# Mutating a nanobody against an Endozoicomonas HPt domain

The target was an HPt domain-containing protein from Endozoicomonas, and the sequence used may be a single domain of it. The site was a mostly helical surface mixing hydrophobic and charged side chains. All structures and binding outcomes described here were computed, not measured.

Target sequence: MIDLGNLQQLTEGDAPLMKTLLDEFLNTTEEDLKCLDTAVEHEKSSEIASLAHRIKGSSMIVGASQLIQLTTELEEAGKQAENDKFSALLSDIRKCYNGVSEAIRNL

Starting nanobody (VHH): QLQLVESGGGLVQAGGSLRLSCTASGSDVLMGWFRQGPGKEREFVASIFDVFGRTYYVDSVKGRFTISRDNAKNTLYLQMNSLKSEDTAVYYCAALYMAGIDEENHWGKGTRVTVSS

The predicted pose of the binder on its target:
Amino acid sequence: MIDLGNLQQLTEGDAPLMKTLLDEFLNTTEEDLKCLDTAVEHEKSSEIASLAHRIKGSSMIVGASQLIQLTTELEEAGKQAENDKFSALLSDIRKCYNGVSEAIRNL
Amino acid sequence: QLQLVESGGGLVQAGGSLRLSCTASGSDVLMGWFRQGPGKEREFVASIFDVFGRTYYVDSVKGRFTISRDNAKNTLYLQMNSLKSEDTAVYYCAALYMAGIDEENHWGKGTRVTVSS
Repeated sequence: MIDLGNLQQLTEGDAPLMKTLLDEFLNTTEEDLKCLDTAVEHEKSSEIASLAHRIKGSSMIVGASQLIQLTTELEEAGKQAENDKFSALLSDIRKCYNGVSEAIRNL
Repeated sequence: QLQLVESGGGLVQAGGSLRLSCTASGSDVLMGWFRQGPGKEREFVASIFDVFGRTYYVDSVKGRFTISRDNAKNTLYLQMNSLKSEDTAVYYCAALYMAGIDEENHWGKGTRVTVSS
């Protein structure tokens, strides 16, 4: 689900800082998902690729490996304008994000 | 195959400045600086969390060192000012791979900084 080992190393285990960065992850990813909903609705493939890339980067910080994989697939689909893949990948990303966000809130 | 190449080390007098550079593959790689002094264990120096606009520093370098990143060049920088003899170390760039959990933190070969009094 998540792996905080790298974040702990790069913050020296500073708990207030880690909480701040996890909150930033939730806030930025939720905004990016809202933008992604609109971009998929309008089939803006290059915007989809850009948003998937942002979510992928944020997911690496919290060690959300499945979210990293799904956003990588969506980024590539957006670059290739594979419009038929967008809705299914977005649905999978949201399911995965819900699990990740719940894990973060239960810390 | 992540490749990390550090540069910019050298010999400098106390109070002087150096800028370290590290080039890494991929713009979605998390990056930071660590150092290892003579006979010591490797220690954290600074990290940058680009997507959140956050940087973090060990207390001993706050106000003297600045981490930054140039995404167009995929290069991480560490500007080191007001150098002290205690800053003498091999400095390592570190990055995270995106390849799931199978990849560990990767280290470059390091660049040596020697601060003379």

Residues are numbered sequentially along each chain, not by an antibody scheme. The starting binder covered target L10, L17, L21, F25, M60 and I61 and formed salt bridges with target E24 and K56. Each step was compared with the parent sequence, meaning the best design up to that point.

## Step 1: L30V and F52V

Binder L30, which had no steady contact, and F52, which lay against target E24, F25, S58 and I61, both became valine. Predicted binding was greatly reduced, and the parent sequence was kept. No reliable pose emerged, but valine was probably too short to cover the surface beneath the ring.

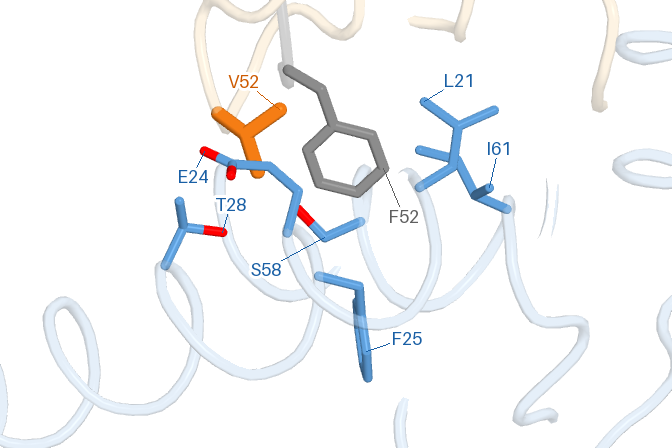
F52V near target E24, F25, S58 and I61, with the old side chain in gray, the new one in orange and target residues in blue. These views use one predicted model apiece and draw its polar contacts as dashes; the discussion ignores those that don't recur across predictions.

## Step 2: M98S and G100A

Binder M98 rested on target I68, while G100 had no consistent partner. With serine and alanine in their places, predicted binding was essentially unchanged, and neither was adopted. S98 only grazed target N6 and I68, and A100 grazed S65. New contacts elsewhere, including a backbone hydrogen bond from binder Y97 to target N6, may have offset the lost packing.

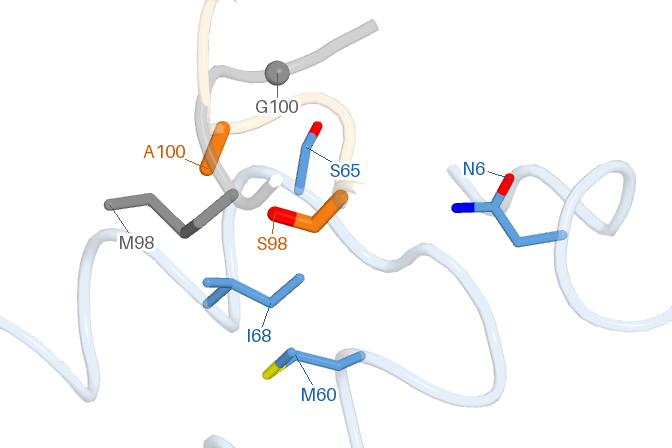
M98S and G100A near target N6, S65 and I68, with the old binder laid onto the new pose.

## Step 3: S47R and F52L

Binder S47 touched target L10 and hydrogen-bonded to its backbone, and F52 covered the patch around target F25. The arginine and leucine variant scored far below the parent sequence and was dropped. Its placement was uncertain. Arginine may have crowded target L10, or leucine may have replaced the flat ring poorly.

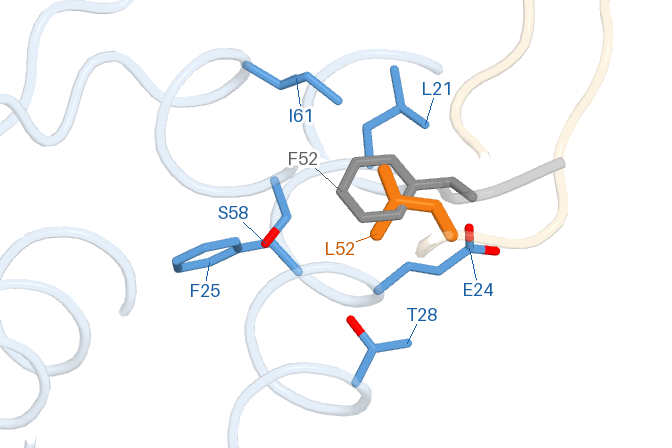
F52L beside target E24, F25, S58 and I61.

## Step 4: V51S and F52Y

Serine replaced binder V51, which sat on target S58, and tyrosine replaced F52 next to target F25 and I61. The variant was predicted to bind much more weakly and was discarded. It gave no dependable structure, though burying new hydroxyl groups without partners could have been costly.

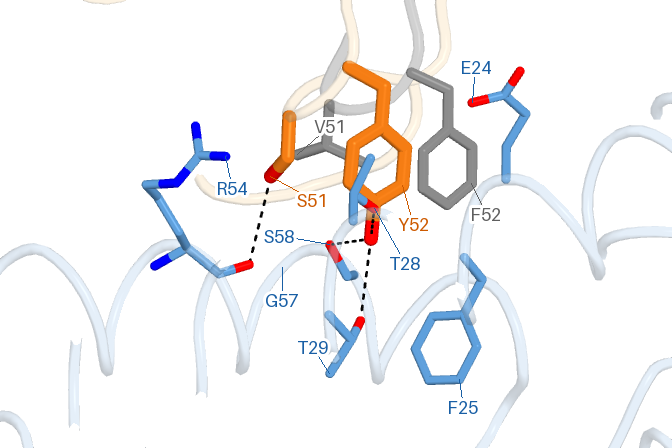
F52Y and V51S with target E24, F25, T28 and S58.

## Step 5: V29L, Y56G and L96V

Binder V29 brushed target M60, Y56 lay on T11 and L17, and L96 met N6 and M60. Predicted affinity decreased sharply when all three were mutated, so the parent sequence stood. The complex could not be modelled with confidence. Removing the ring at 56 and shortening 96 plausibly stripped packing from two patches at once.

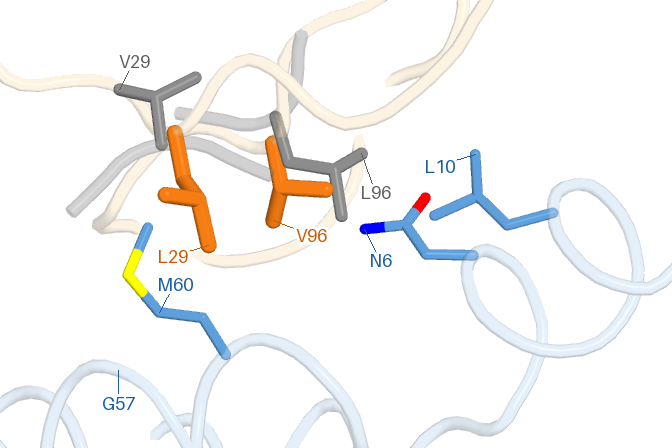
L96V and V29L near target N6, L10, G57 and M60.

## Step 6: V51Y and I101P

Binder V51, in contact with target S58, became tyrosine, and I101, which skimmed target D3 and S65, became proline. The pair was computed to be unfavorable and was not kept. Without a trustworthy pose the cause stayed open, with tyrosine's bulk and proline's constraint on the loop both candidates.

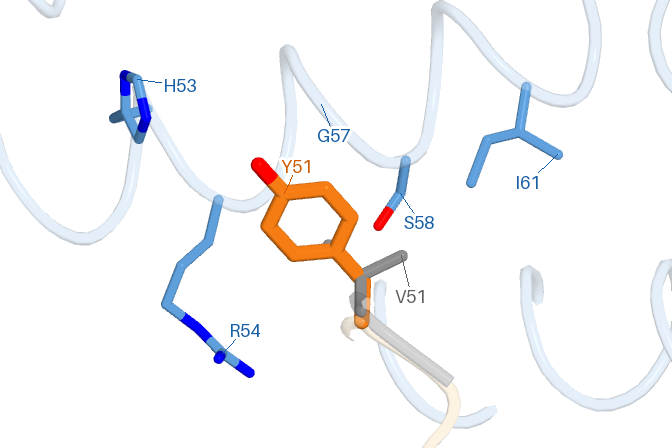
V51Y beside target R54, G57, S58 and I61.

## Step 7: Y56F and N105S

This step removed the hydroxyl from binder Y56, which rested on target T11 and L17, and shortened N105, which had no steady contact. Predicted binding was strongly reduced, and the parent sequence remained. No clear pose was found, and the earlier contacts did not explain so large an effect from such conservative mutations.

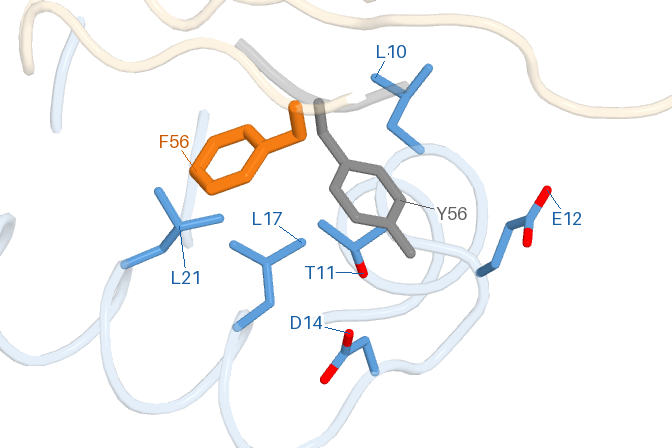
Y56F among target T11, E12, D14 and L17.

## Step 8: S47G and L96K

Glycine replaced binder S47, the hydrogen-bond partner of the target L10 backbone, and lysine replaced L96 beside target N6 and M60. The variant scored far below the parent sequence and was set aside. Its geometry was unresolved. Losing the hydroxyl and bringing a charge against methionine were both possible costs.

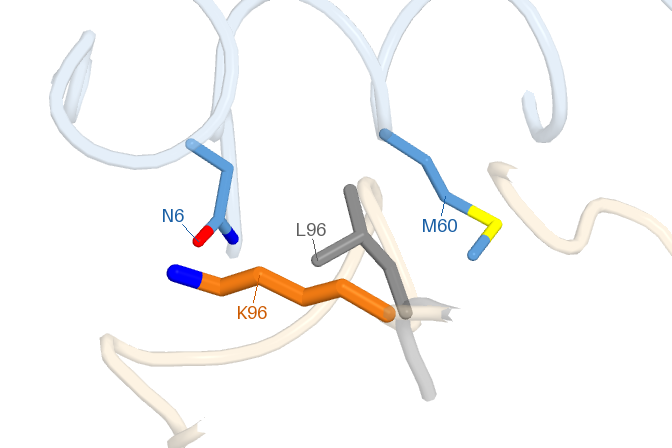
L96K near target N6 and M60, with the variant laid onto the earlier design's pose.

## Step 9: S47K and L96H

Binder S47, on target L10, became lysine, and L96, on target N6 and M60, became histidine. Predicted affinity fell steeply, and neither mutation was retained. The binder found no convincing position. A long charged chain and a polar ring may have suited these largely nonpolar neighbors poorly.

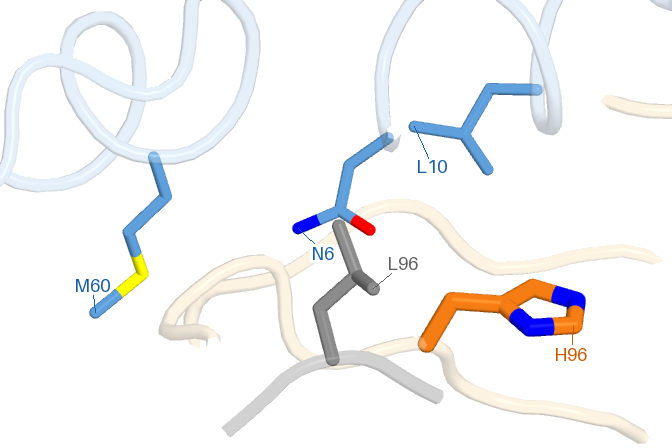
L96H with target N6, L10 and M60.

## Step 10: F52W and E103S

Binder F52, lying on target E24, F25, S58 and I61, became tryptophan, and E103, with no steady contact, became serine. Predicted binding was greatly improved, and this variant became the parent sequence.

W52 spread across target L21, E24, F25, T28 and I61 and hydrogen-bonded to T28. S103 had no steady partner either, and the salt bridge from binder D28 to target K56 was lost. The indole's broader face and NH donor probably drove the gain, although the effect of removing the charge at 103 could not be separated from it.

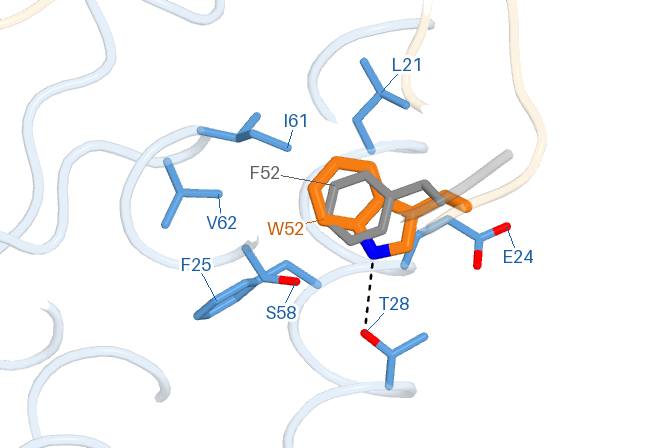
F52W among target L21, E24, F25, T28 and I61.

## Step 11: S47W and Y56L

In the new parent sequence, binder S47 still bonded to the target L10 backbone, while Y56 touched target T11, E12 and L17 and hydrogen-bonded to E12. Tryptophan and leucine here were computed to be highly unfavorable and were rejected. W47 touched target L10 without the hydrogen bond, and L56 reached only L17. Those losses likely outweighed gains elsewhere, including the restored bridge from binder D28 to target K56.

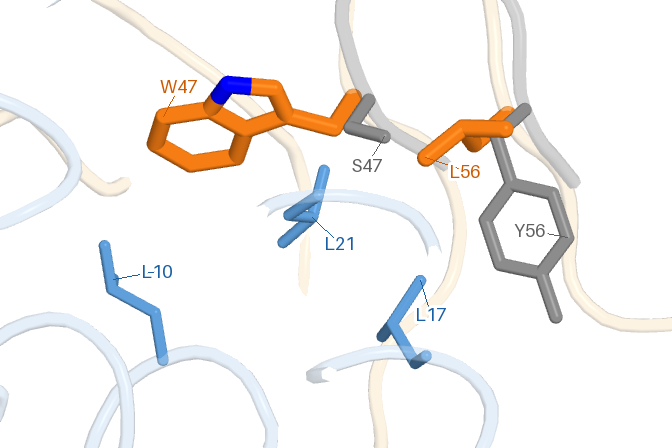
Y56L and S47W near target L10, L17 and L21, with the old binder laid onto the new pose.

## Step 12: W52S, R54Y and G100Y

Binder W52 covered the patch around target F25, binder R54 lay on target L21 and paired with E24, and G100 grazed target N6. The triple mutant was predicted to bind far more weakly and was dropped. No reliable complex was obtained, but giving up both the indole and the salt bridge was a plausible cause.

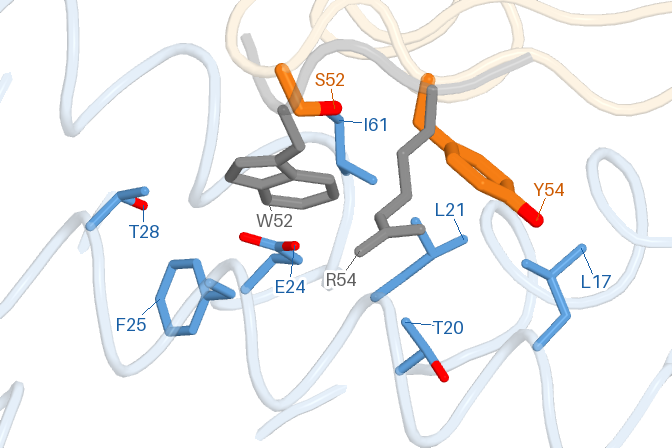
W52S and R54Y near target L21, E24 and F25, with the variant laid onto the earlier design's pose.

## Step 13: F49W and W52M

Tryptophan replaced binder F49, which touched target L7, L10, T11, L21 and I61, and methionine replaced W52 beside target F25 and T28. The result scored far below the parent sequence, which was kept. The pose was indeterminate. Position 49 may have been overfilled, while methionine offered neither the indole's flat face nor its hydrogen-bond donor.

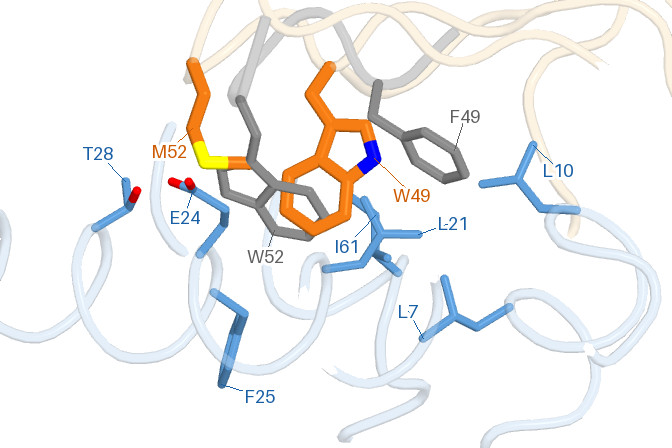
W52M and F49W with target L10, L21, F25 and I61.

## Step 14: S47T, R54L and L96R

Binder S47 bonded to the target L10 backbone, binder R54 paired with target E24, and L96 lay on target N6, M60 and I61. Mutating all three greatly reduced predicted binding, and none of the changes was kept.

In a shifted pose, T47 scarcely reached target L10, and L54 touched E24 with no salt bridge. R96 hydrogen-bonded to target N6 and Q9 but left M60 and I61. The new polar contacts apparently did not repay what was lost.

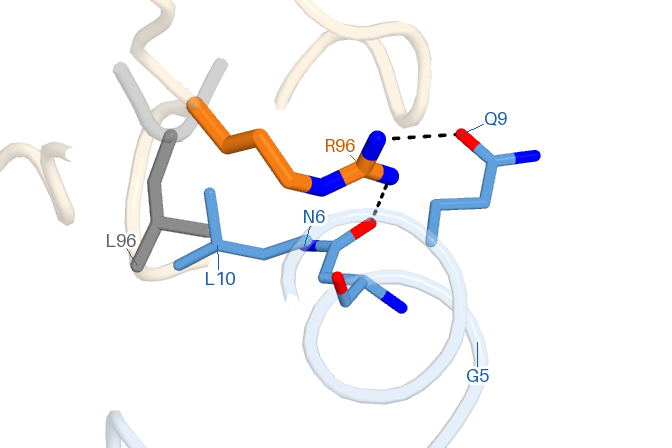
L96R near target N6, Q9 and L10, with the old binder laid onto the new pose.

## Step 15: S47D, R54T and L96Y

The same binder residues, facing target L10, E24 and M60 respectively, became aspartate, threonine and tyrosine. Predicted affinity decreased greatly, leaving the parent sequence in place.

The binder moved, with D47 touching target L10 but lacking the hydrogen bond, and T54 making no steady contact. Y96 lay on target N6, Q9 and L10, away from M60 and I61. Much the same interactions vanished as in step 14, suggesting that at least one of them mattered.

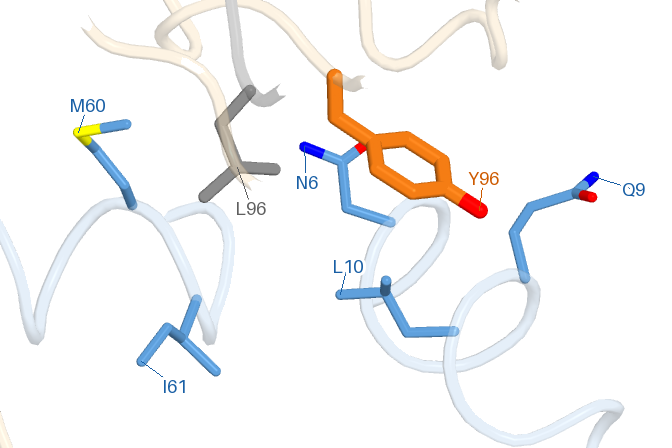
L96Y with target N6, Q9, L10, M60 and I61.

## Step 16: F49V, V51I and N105V

Binder F49 spanned target L7, L10, T11, L21 and I61, V51 only brushed target R54, S58 and I61, and N105 had no steady partner. With branched aliphatic residues at all three, the variant was predicted to bind more tightly and became the parent sequence.

The pose shifted, and V49 kept only target I61. I51 packed against target G57 and S58 and made a backbone hydrogen bond to target R54, while V105 settled on target N6, Q9 and L10. Binder V29 and L30 gained contacts as M31 lost its own. The smaller residue at 49 may have let the binder reseat, with new packing at 51 and 105 making up for the ring, but no mutation was tested alone.

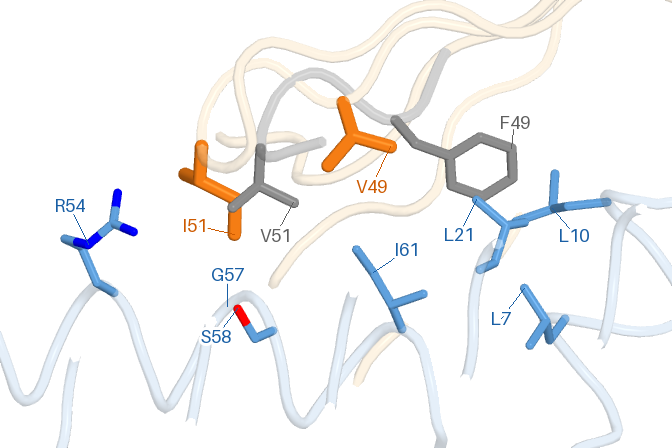
F49V and V51I near target L10, R54, G57, S58 and I61.

## Step 17: W52H and V105Q

Binder W52 now hydrogen-bonded to target S58 while covering the F25 patch, and V105 rested on target N6, Q9 and L10. Histidine and glutamine in their places were computed to be strongly unfavorable and were discarded. No pose could be assigned confidently. Both replacements were more polar, and probably gave up useful hydrophobic surface.

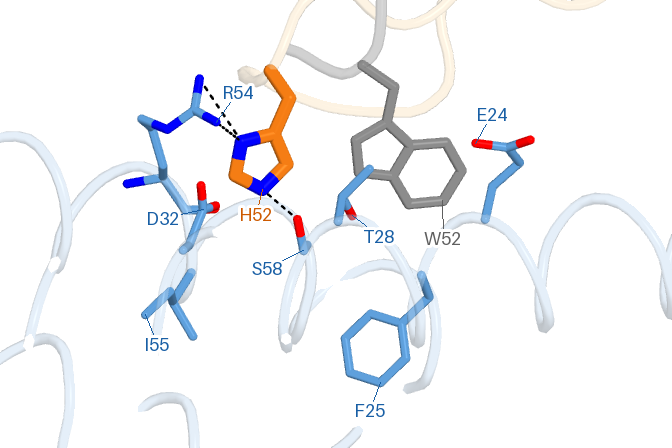
W52H beside target E24, F25, T28 and S58.

## Step 18: V49Y and L96K

Binder V49, touching target I61, became tyrosine, and L96, touching target N6, L10, M60 and I61, became lysine. The variant scored far below the parent sequence and was not carried forward.

The pose changed, with Y49 reaching target L21 as well as I61. K96 hydrogen-bonded to target N6 and Q9 but abandoned M60 and I61, as arginine had. That trade was a likely cost, and the larger side chain at 49 may have added to it.

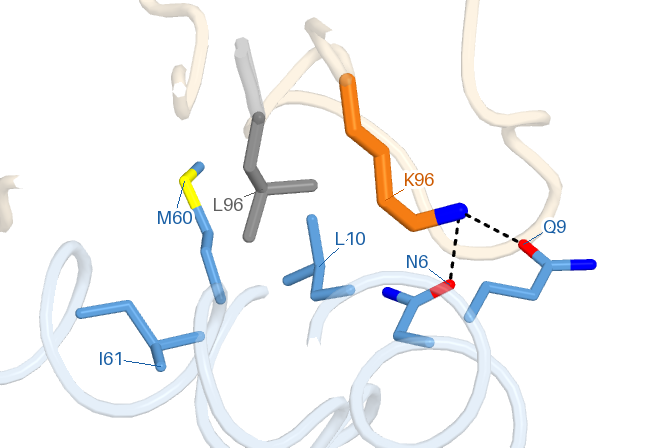
L96K among target N6, Q9, L10, M60 and I61.

## Step 19: M98E and I101N

Binder M98, by now lying on target H53, K56 and M60, became glutamate. I101, in light contact with target M60, I68 and T72, became asparagine. Predicted affinity increased, and both mutations were kept.

E98 still packed against target K56 and M60 and added a salt bridge with K56. N101 met target Q69, while binder I51 lost contact with target S58. Charge pairing and a polar residue beside Q69 plausibly suited this edge of the site, though their separate contributions were unknown.

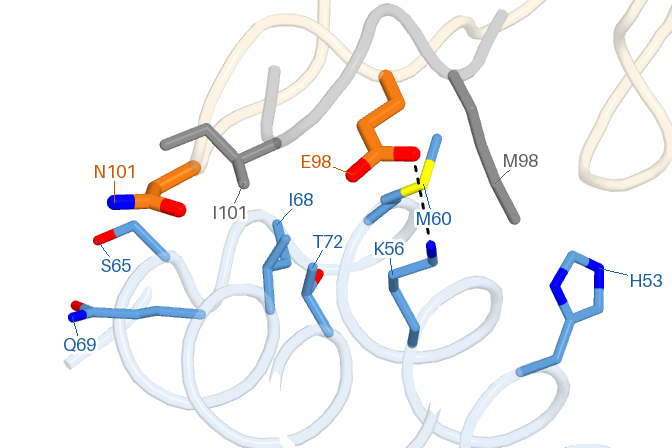
M98E and I101N near target H53, K56, M60 and Q69.

## The resulting design

The best design came from step 19 and carried F49V, V51I, F52W, M98E, I101N, E103S and N105V. It scored far above the starting nanobody, and its interface was predicted with confidence.

Final sequence: QLQLVESGGGLVQAGGSLRLSCTASGSDVLMGWFRQGPGKEREFVASIVDIWGRTYYVDSVKGRFTISRDNAKNTLYLQMNSLKSEDTAVYYCAALYEAGNDSEVHWGKGTRVTVSS

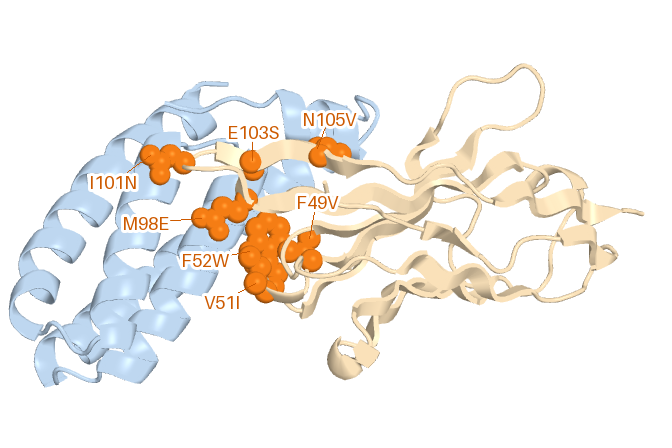
The whole final complex, with the target in pale blue, the binder in pale orange and side chains that differ from the start as orange spheres.

## What the predictions favored

Every step combined mutations, so preferences at single positions remained inferences. The predictions favored a hydrophobic center built on binder positions 52 and 96. Tryptophan at 52 covered target L21, F25 and I61 while hydrogen-bonding to T28 or S58. Leucine at 96 spanned target N6, L10, M60 and I61. Branched aliphatic residues suited binder positions 49, 51 and 105, facing target I61, G57 and L10 respectively, with binder V29 and L30 adding further packing.

Around that center, the predictions favored complementary charges and polar groups. Binder R54 paired with target E24, binder E98 with target K56, and binder R42 with target E12. Binder S103 and W107 hydrogen-bonded to target N6 and Q9 respectively, and binder Y56 lay across target L17, T20 and L21.

The predictions argued against smaller or more polar side chains at binder position 52, tryptophan or tyrosine at 49, serine or tyrosine at 51, and charged, aromatic or shorter residues at 96. Every variant that replaced binder S47, R54 or Y56 also scored far lower, although S47 was not among the final contacts. Added hydrogen bonds and salt bridges accompanied better predicted binding when the hydrophobic center stayed covered, and did not rescue designs in which position 96 turned away from target M60 and I61.